Client: What is the target, and how does the starting design sit on it?

The target, the putative ribosomal N-acetyltransferase YdaF: MNTPFPEIMTERLHLRAATPADAEDMLRYLSDPEVMKHTGMEPFQNTEDVLDEINWYHSLVEEDSGIRWGITLKGTGKMIGSCGFHNREKKHFRAEVGYELSPEHWGKGIASEALRAVVRYGFSHLRLERIEALIEPENEPSLRLVEKNGFLREGLLRHYEYGRGKFDDLYMYSILKEDIALADRVG

The starting design, a 64-residue minibinder: SSRREFYRYIRRKLKEKLKENGEEVKEVLGVDPDQPEEIDLIPDDKLLELMREVMRVIKEKREE

Modelled complex:
């Protein structure tokens, strides 16, 4: 028997699995060039593209290589973004975090609320010891987001990715399980 | 953050489709089933279009 998808409730958010019923909601933000600007992806064109995204989320769980939650608002149930882990290395107790959020919901602390909940889940339920984020230097909102949530910049990975006809540098950020435990005790 | 893992997933699915449906998928991708690693050379920005074409061709074959 497979375990049910682990849902997370926060003050404003219900983090849950994405399903095909969410595809139109998801297309609204995945087709937005500003949302996709720093992802290394072209904006999605239709719901068939979104079904591939949903299937990728499901594959993370099936292969034990990650887990990606859809972000929904408690009041509407509409999917407005995603946050979760991929590239999980179980032998090394680490994973990479990724996220996006519909522009309508920027500047309200929603991404931080989701990220914090997902990070704590990773440490407490997935036995992670290290969570990484790889962020383009030009993605200032994402840099501020992870820094505000306790990630430390480790360095610049030069020409780390190739996409859309160019090489991209990425900052490596990380947070350790012990960083959260220490912050909770001392403040 | 980067979505490179999504594109890696799409490439894996294309390789699976090529293996399972050789002739039809070979025509769409221009990749020999015996050399699936050439899918890794397809630019990221073409992968979703090609996935859509591959799935259309496979569906048409099943309906014959």
């Amino acid at each position: 028997m497979n375990t049910p998808f682990p849902e997370i409730m926060t003050e404003r958010l219900h983090l849950r699995a994405a399903t095909p019923a969410d595809a139109e909601d998801m297309l609204r933000y995945l087709s937005d060039p500003e949302v996709m600007k720093h992802t290394g992806m072209e904006p999605f064109q239709n719901t068939e593209d979104v079904l591939d995204e949903i299937n990728w989320y499901h594959s993370l769980v099936e292969e034990d290589s990650g887990i990606r939650w859809g972000i929904t608002l408690k009041g509407t149930g509409k999917m407005i973004g995603s946050c979760g882990f991929h590239n999980r290395e179980k032998k090394h107790f680490r994973a990479e975090v990724g996220y996006e959020l519909s522009p309508e919901h920027w500047g309200k602390g929603i991404a931080s609320e989701a990220l914090r909940a997902v990070v704590r889940y990773g440490f407490s339920h997935l036995r992670l010891e290290r969570i990484e984020a790889l962020i383009e230097p030009e993605n200032e909102p994402s840099l501020r987001l992870v820094e505000k949530n306790g990630f430390l910049r480790e360095g610049l990975l030069r020409h780390y990715e190739y996409g859309r006809g160019k090489f991209d540098d990425l900052y490596m950020y990380s947070i350790l399980k012990e960083d959260i435990a220490l912050a909770d005790r001392v403040g | 953050s980067s979505r490179r893992e999504f594109y890696r997933y799409i490439r894996r699915k294309l390789k699976e489709k090529l293996k399972e449906n050789g002739e039809e998928v070979k025509e769409v991708l221009g990749v020999d089933p015996d050399q699936p690693e050439e899918i890794d050379l397809i630019p990221d920005d073409k992968l979703l279009e090609l996935m859509r074409e591959v799935m259309r061709v496979i569906k048409e074959k099943r309906e014959e």

Consultant: All structures and outcomes here are computed, not measured. The binder's first helix makes most of the contacts, with F6 against target M41, F44, D52, E53 and W56, and R3, R4 and R12 pairing with target glutamates. Its fourth helix adds L48 and R52 near target D49.

Client: What does D44->E do? Binder D44 has no steady target contact.

Consultant: It is predicted to be neutral, so the starting design remains the baseline. The longer glutamate only grazes target G40, Y162 and G163, probably too lightly to matter.

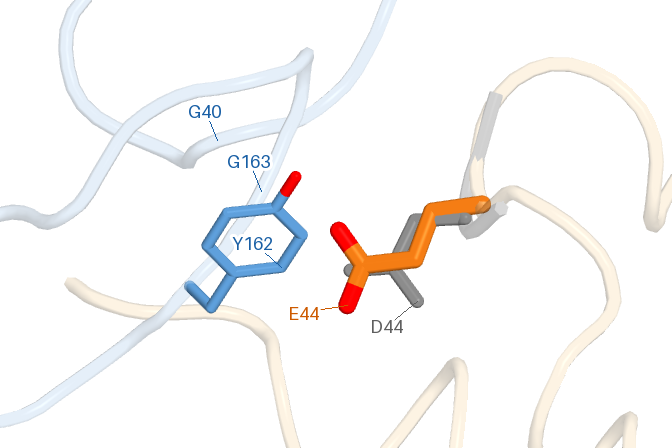
D44->E near target G40, Y162 and G163, with the old side chain gray, the new one orange and target residues blue. In every panel, a dashed line is a polar contact in that particular model; a bond that most other predictions lack is treated as absent in the text.

Client: And R4->H + I10->F? R4 forms salt bridges with target E96 and E161, and I10 rests on target D52.

Consultant: The modelled interaction gets much weaker. H4 merely brushes E161. F10 still meets D52, but binder F6 loses target F44 and D52. A bulkier neighbour may unseat F6, though neither replacement is isolated.

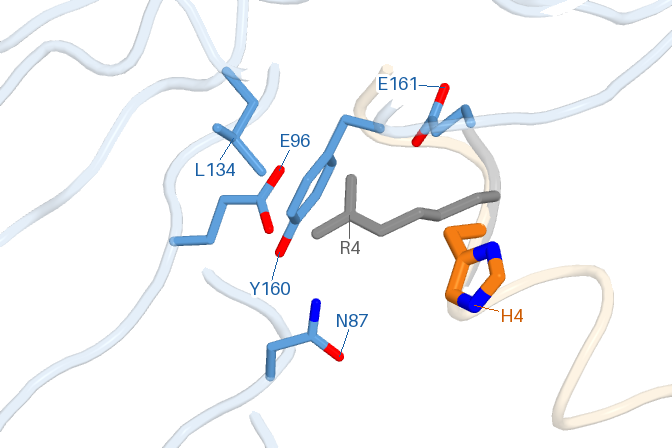
R4->H with target E96, L134 and E161.

Client: What about Y7->L + D45->E? Y7 lies against target M41, while D45 skims target E42.

Consultant: This candidate is a better predicted binder and becomes the baseline. L7 keeps M41, and E45 reaches target R164. Binder L48 also gains M41, and binder R52 adds contacts with target Q45 and D49. The fourth helix seems to settle closer, through either replacement or both.

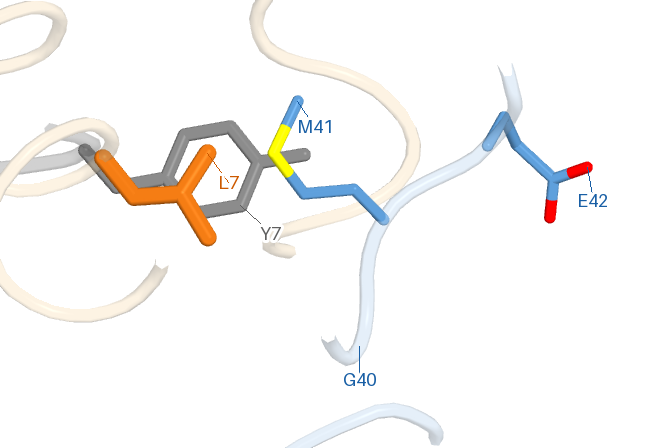
Y7->L beside target G40, M41 and E42.

Client: How does M55->R fare? The methionine has no lasting contact with the target.

Consultant: It is predicted to be beneficial and is carried forward. R55 forms salt bridges with target E48, D49 and D52, although binder R52 packs less against D49. A long, positive side chain likely suits this cluster of acids, which a neutral methionine cannot pair with.

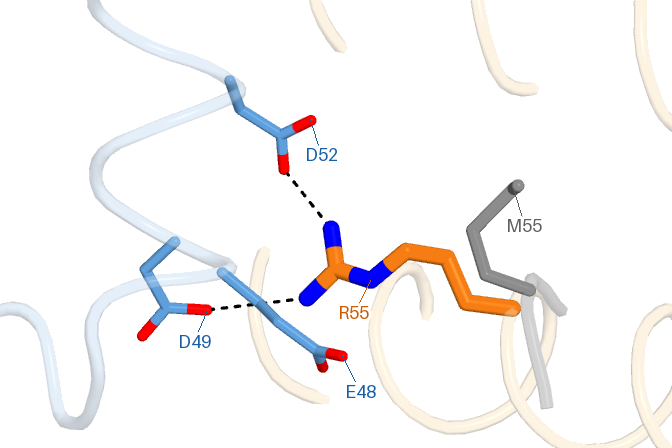
M55->R with target E48, D49 and D52.

Client: Take Y9->D + R52->Y. Y9 covers target N55, W56 and S59, and R52 touches target Q45 and pairs with D49.

Consultant: Together they are predicted to be very harmful. D9 keeps W56 and hydrogen-bonds to S59, but sits near the like charge of target E63. Y52 leans on target E48, with no salt bridge to D49. Both make the binder more negative against an acidic surface, which may explain the drop.

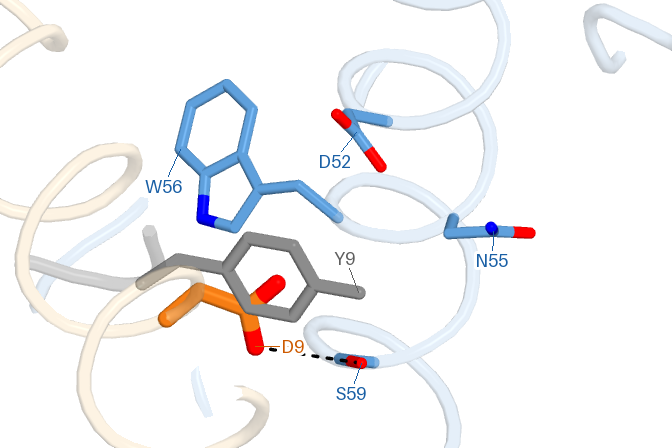
Y9->D with target D52, N55, W56 and S59.

Client: And Y9->D alone, at that same N55, W56 and S59 patch?

Consultant: The modelled interaction gets weaker, though less so than with the pair. D9 touches only W56, and new hydrogen bonds from binder E5 and R12 do not compensate. The tyrosine's broad ring probably supplies packing that aspartate cannot. The comparison suggests that R52->Y carries its own cost.

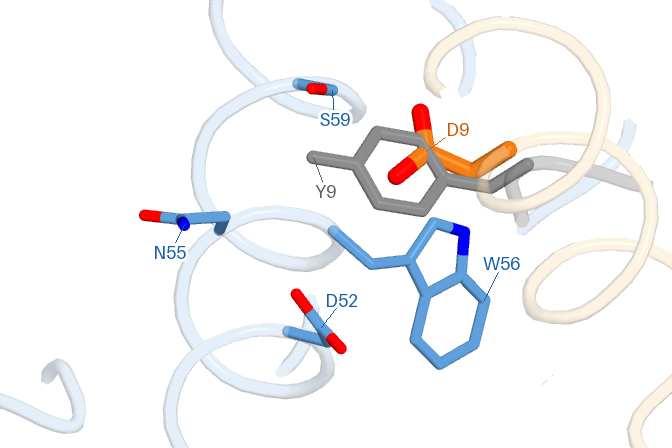
Y9->D on its own, with target N55, W56 and S59.

Client: What happens with F6->H + M51->R + R52->N? F6 sits among target M41, F44, D52, E53 and W56, M51 grazes D52, and R52 holds Q45 and D49.

Consultant: That gives a poorer predicted binder. H6 hydrogen-bonds to E53 but loses F44 and D52. R51 forms salt bridges with D49 and D52, while N52 offers D49 just a hydrogen bond. Binder E5, Y9 and I10 also shed contacts. A polar ring may seat the first helix less well, but the blame cannot be divided.

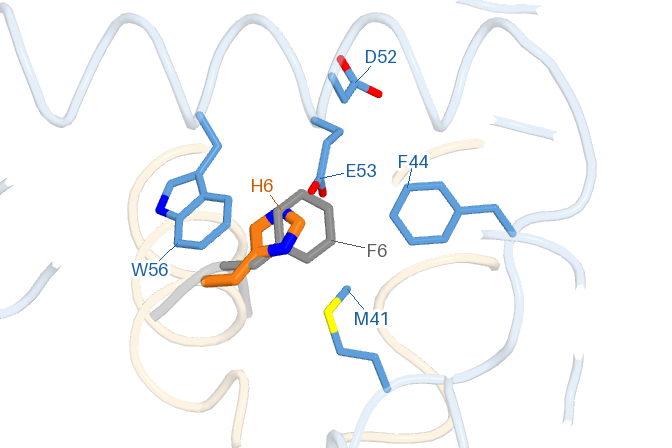
F6->H among target M41, F44, D52, E53 and W56.

Client: What of E45->R, where the glutamate rests on target R164?

Consultant: The charge reversal is predicted to be harmless, and the baseline keeps E45. R45 lightly touches target G40, M41 and E42, while binder D44 gains a backbone hydrogen bond to target G163. The R164 contact appears dispensable, or the new bond offsets its loss.

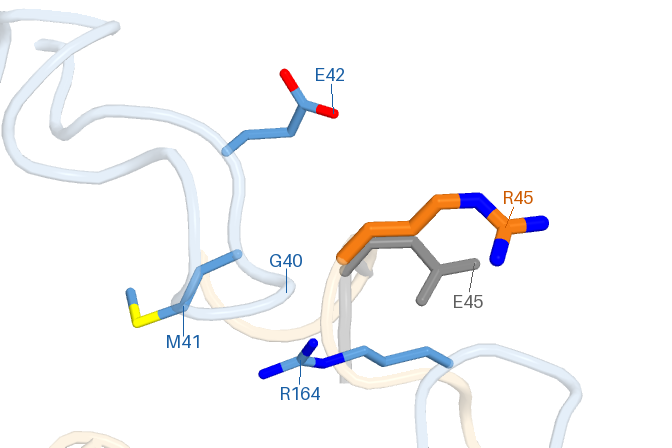
E45->R with target G40, M41, E42 and R164.

Client: And S1->G + E5->A? S1 touches target G98 and bonds to the Y99 backbone. E5 lies on target W56 and H86 and hydrogen-bonds to N87.

Consultant: The modelled interaction stays about the same, so neither is kept. G1 just brushes target H38 and T39. A5 retains W56 and H86, and binder R8 takes over bonding to N87. Neither original side chain seems essential.

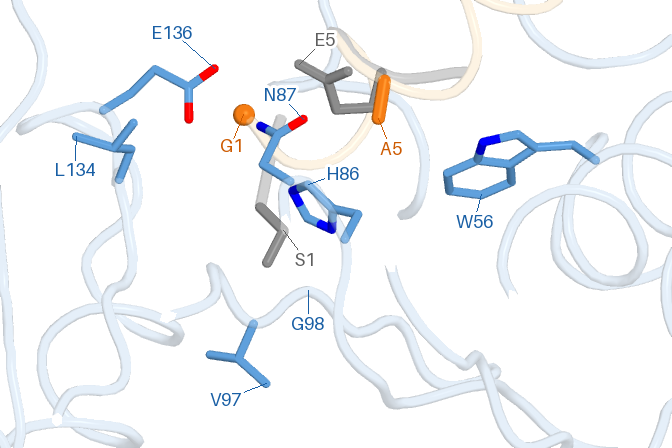
S1->G + E5->A with target W56, H86, N87 and G98.

Client: Consider R4->K + E5->V + R55->K. R4 pairs with target E96 and E161 and touches L134, E5 meets W56, H86 and N87, and R55 pairs with E48, D49 and D52.

Consultant: The combination is predicted to be helpful, making it the new baseline. K4 lies along E161 and hydrogen-bonds to the backbone of target Y162, V5 sits on W56 and H86, and K55 pairs only with D52. Binder S1 gains a hydrogen bond to target E161, and S2 to R68 and H86. Despite the lost salt bridges, the helix tip may fit better, and nonpolar valine plausibly suits the two rings. No single replacement can be credited.

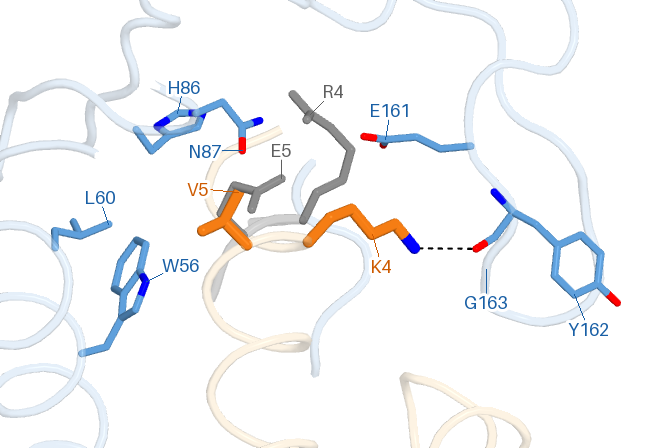
R4->K + E5->V with target W56, H86, N87, E161 and Y162.

Client: How about L7->M, where leucine presses on target M41?

Consultant: The predicted effect is neutral, and L7 stays. Methionine makes the same contact, suggesting that either nonpolar side chain serves.

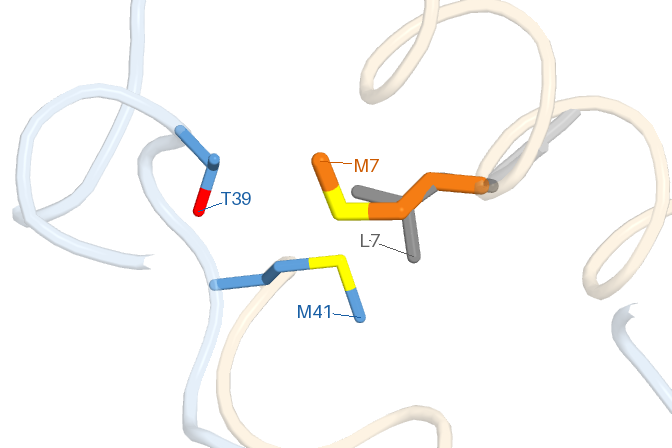
L7->M beside target T39 and M41.

Client: And R3->K + I10->V + K55->Q? R3 lies on target T39 and M41 and pairs with E53 and E100. I10 touches target D52, and K55 pairs with it.

Consultant: This set is predicted to be deleterious. K3 keeps those contacts and adds target M36. However, the shorter V10 no longer reaches D52, and Q55 reduces the salt bridge to a hydrogen bond. A looser hold on D52 is a plausible cause, though R3->K may contribute.

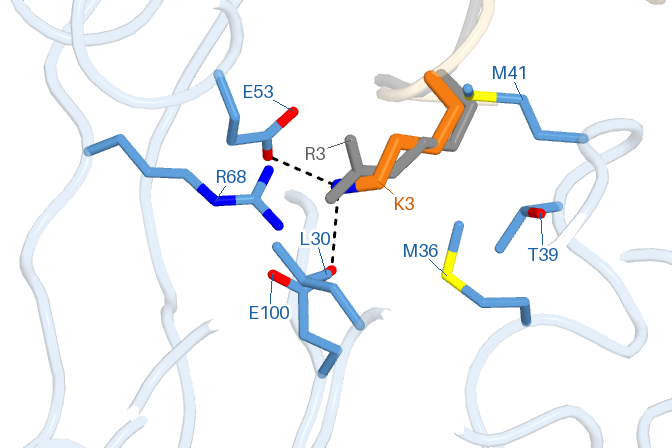
R3->K with target M36, T39, M41, E53, R68 and E100.

Client: What does F6->A + Y9->R do? Both rings touch target W56, with F6 extending to M41 and F44, and Y9 to N55 and S59.

Consultant: The result is a far poorer predicted binder. No reliable bound arrangement emerges, so new contacts cannot be described. Removing both rings probably strips away the core of the interface.

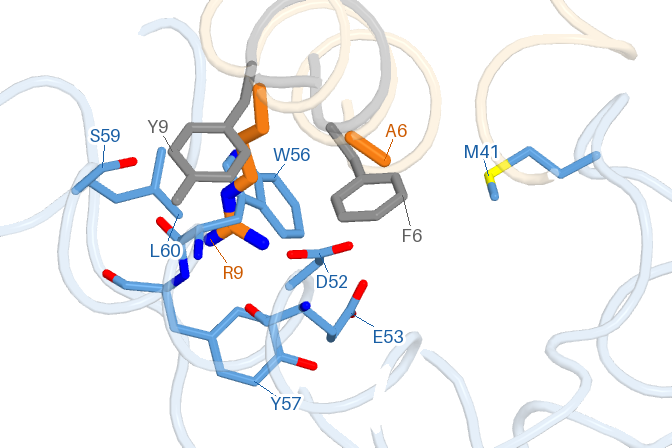
F6->A + Y9->R laid onto the earlier design's pose, with target M41, E53, W56 and S59.

Client: And F6->S + R12->I? F6 fills the site between target M41, F44 and W56, and R12 pairs with target E63.

Consultant: The modelled interaction weakens sharply. S6 touches only W56, I12 has no steady partner, and binder I10 slips off target D52. Serine is likely too small and polar for the site, although the lost salt bridge may also count.

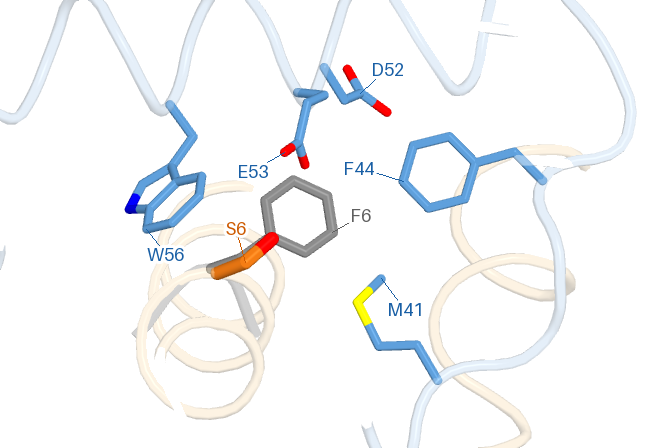
F6->S with target M41, F44, D52, E53 and W56.

Client: What about S1->H + I10->Y + R52->S? The S1 backbone bonds to target E161, I10 touches D52, and R52 holds Q45 and D49.

Consultant: Predicted to be harmful, these are not kept. H1 reaches widely, including to target H38, E96, E136 and E161, and Y10 hydrogen-bonds to D52. But S52 loses the target altogether, binder F6 leaves target E53, and binder L48 leaves M41. The added contacts apparently cannot offset those losses, and no replacement is isolated.

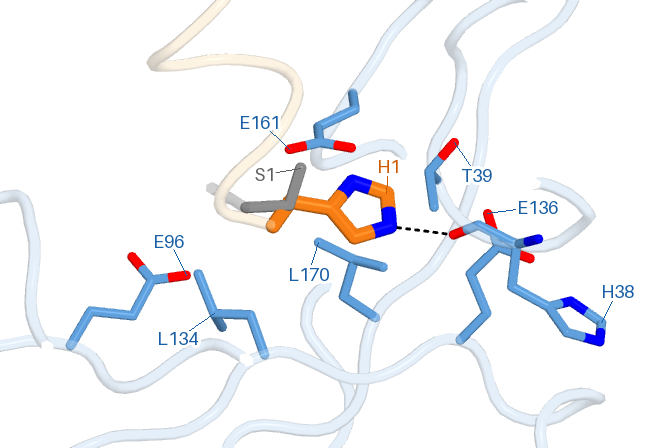
S1->H with target H38, E96, E136, E161 and L170.

Client: Which design comes out best overall?

Consultant: The one carrying R4->K + E5->V + Y7->L + D45->E + M55->K. It is a far better predicted binder than the start, with a confidently modelled interface.

Its sequence: SSRKVFLRYIRRKLKEKLKENGEEVKEVLGVDPDQPEEIDLIPDEKLLELMREVKRVIKEKREE

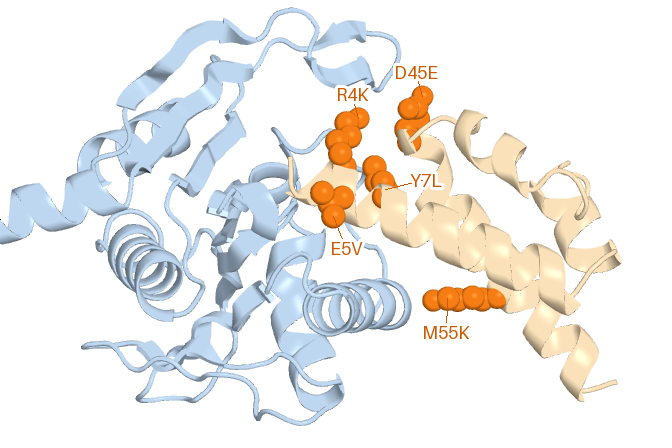
The final complex, with the target pale blue, the binder pale orange and side chains that differ from the start as orange spheres.

Client: So what does this target want from a binder?

Consultant: The predictions favor aromatic packing flanked by positive charge. They favor phenylalanine at binder position 6, against target M41, F44 and W56, and tyrosine at 9, over N55, W56 and S59. Nonpolar side chains fit around them: valine at 5, leucine or methionine at 7, isoleucine at 10 and leucine at 48.

Basic side chains suit the target's acids. Binder R3 pairs with E53 and E100, R12 with E63, R52 with D49, and arginine or lysine at 55 with D52, while K4 lies along E161. Binder positions 44 and 45 look tolerant.

The predictions argue against aspartate at 9. They also disfavor small or polar residues at 6, resizing I10 and removing the charge at 52, though those replacements only appear in combinations. Extra contacts elsewhere do not seem to make up for disturbing this core.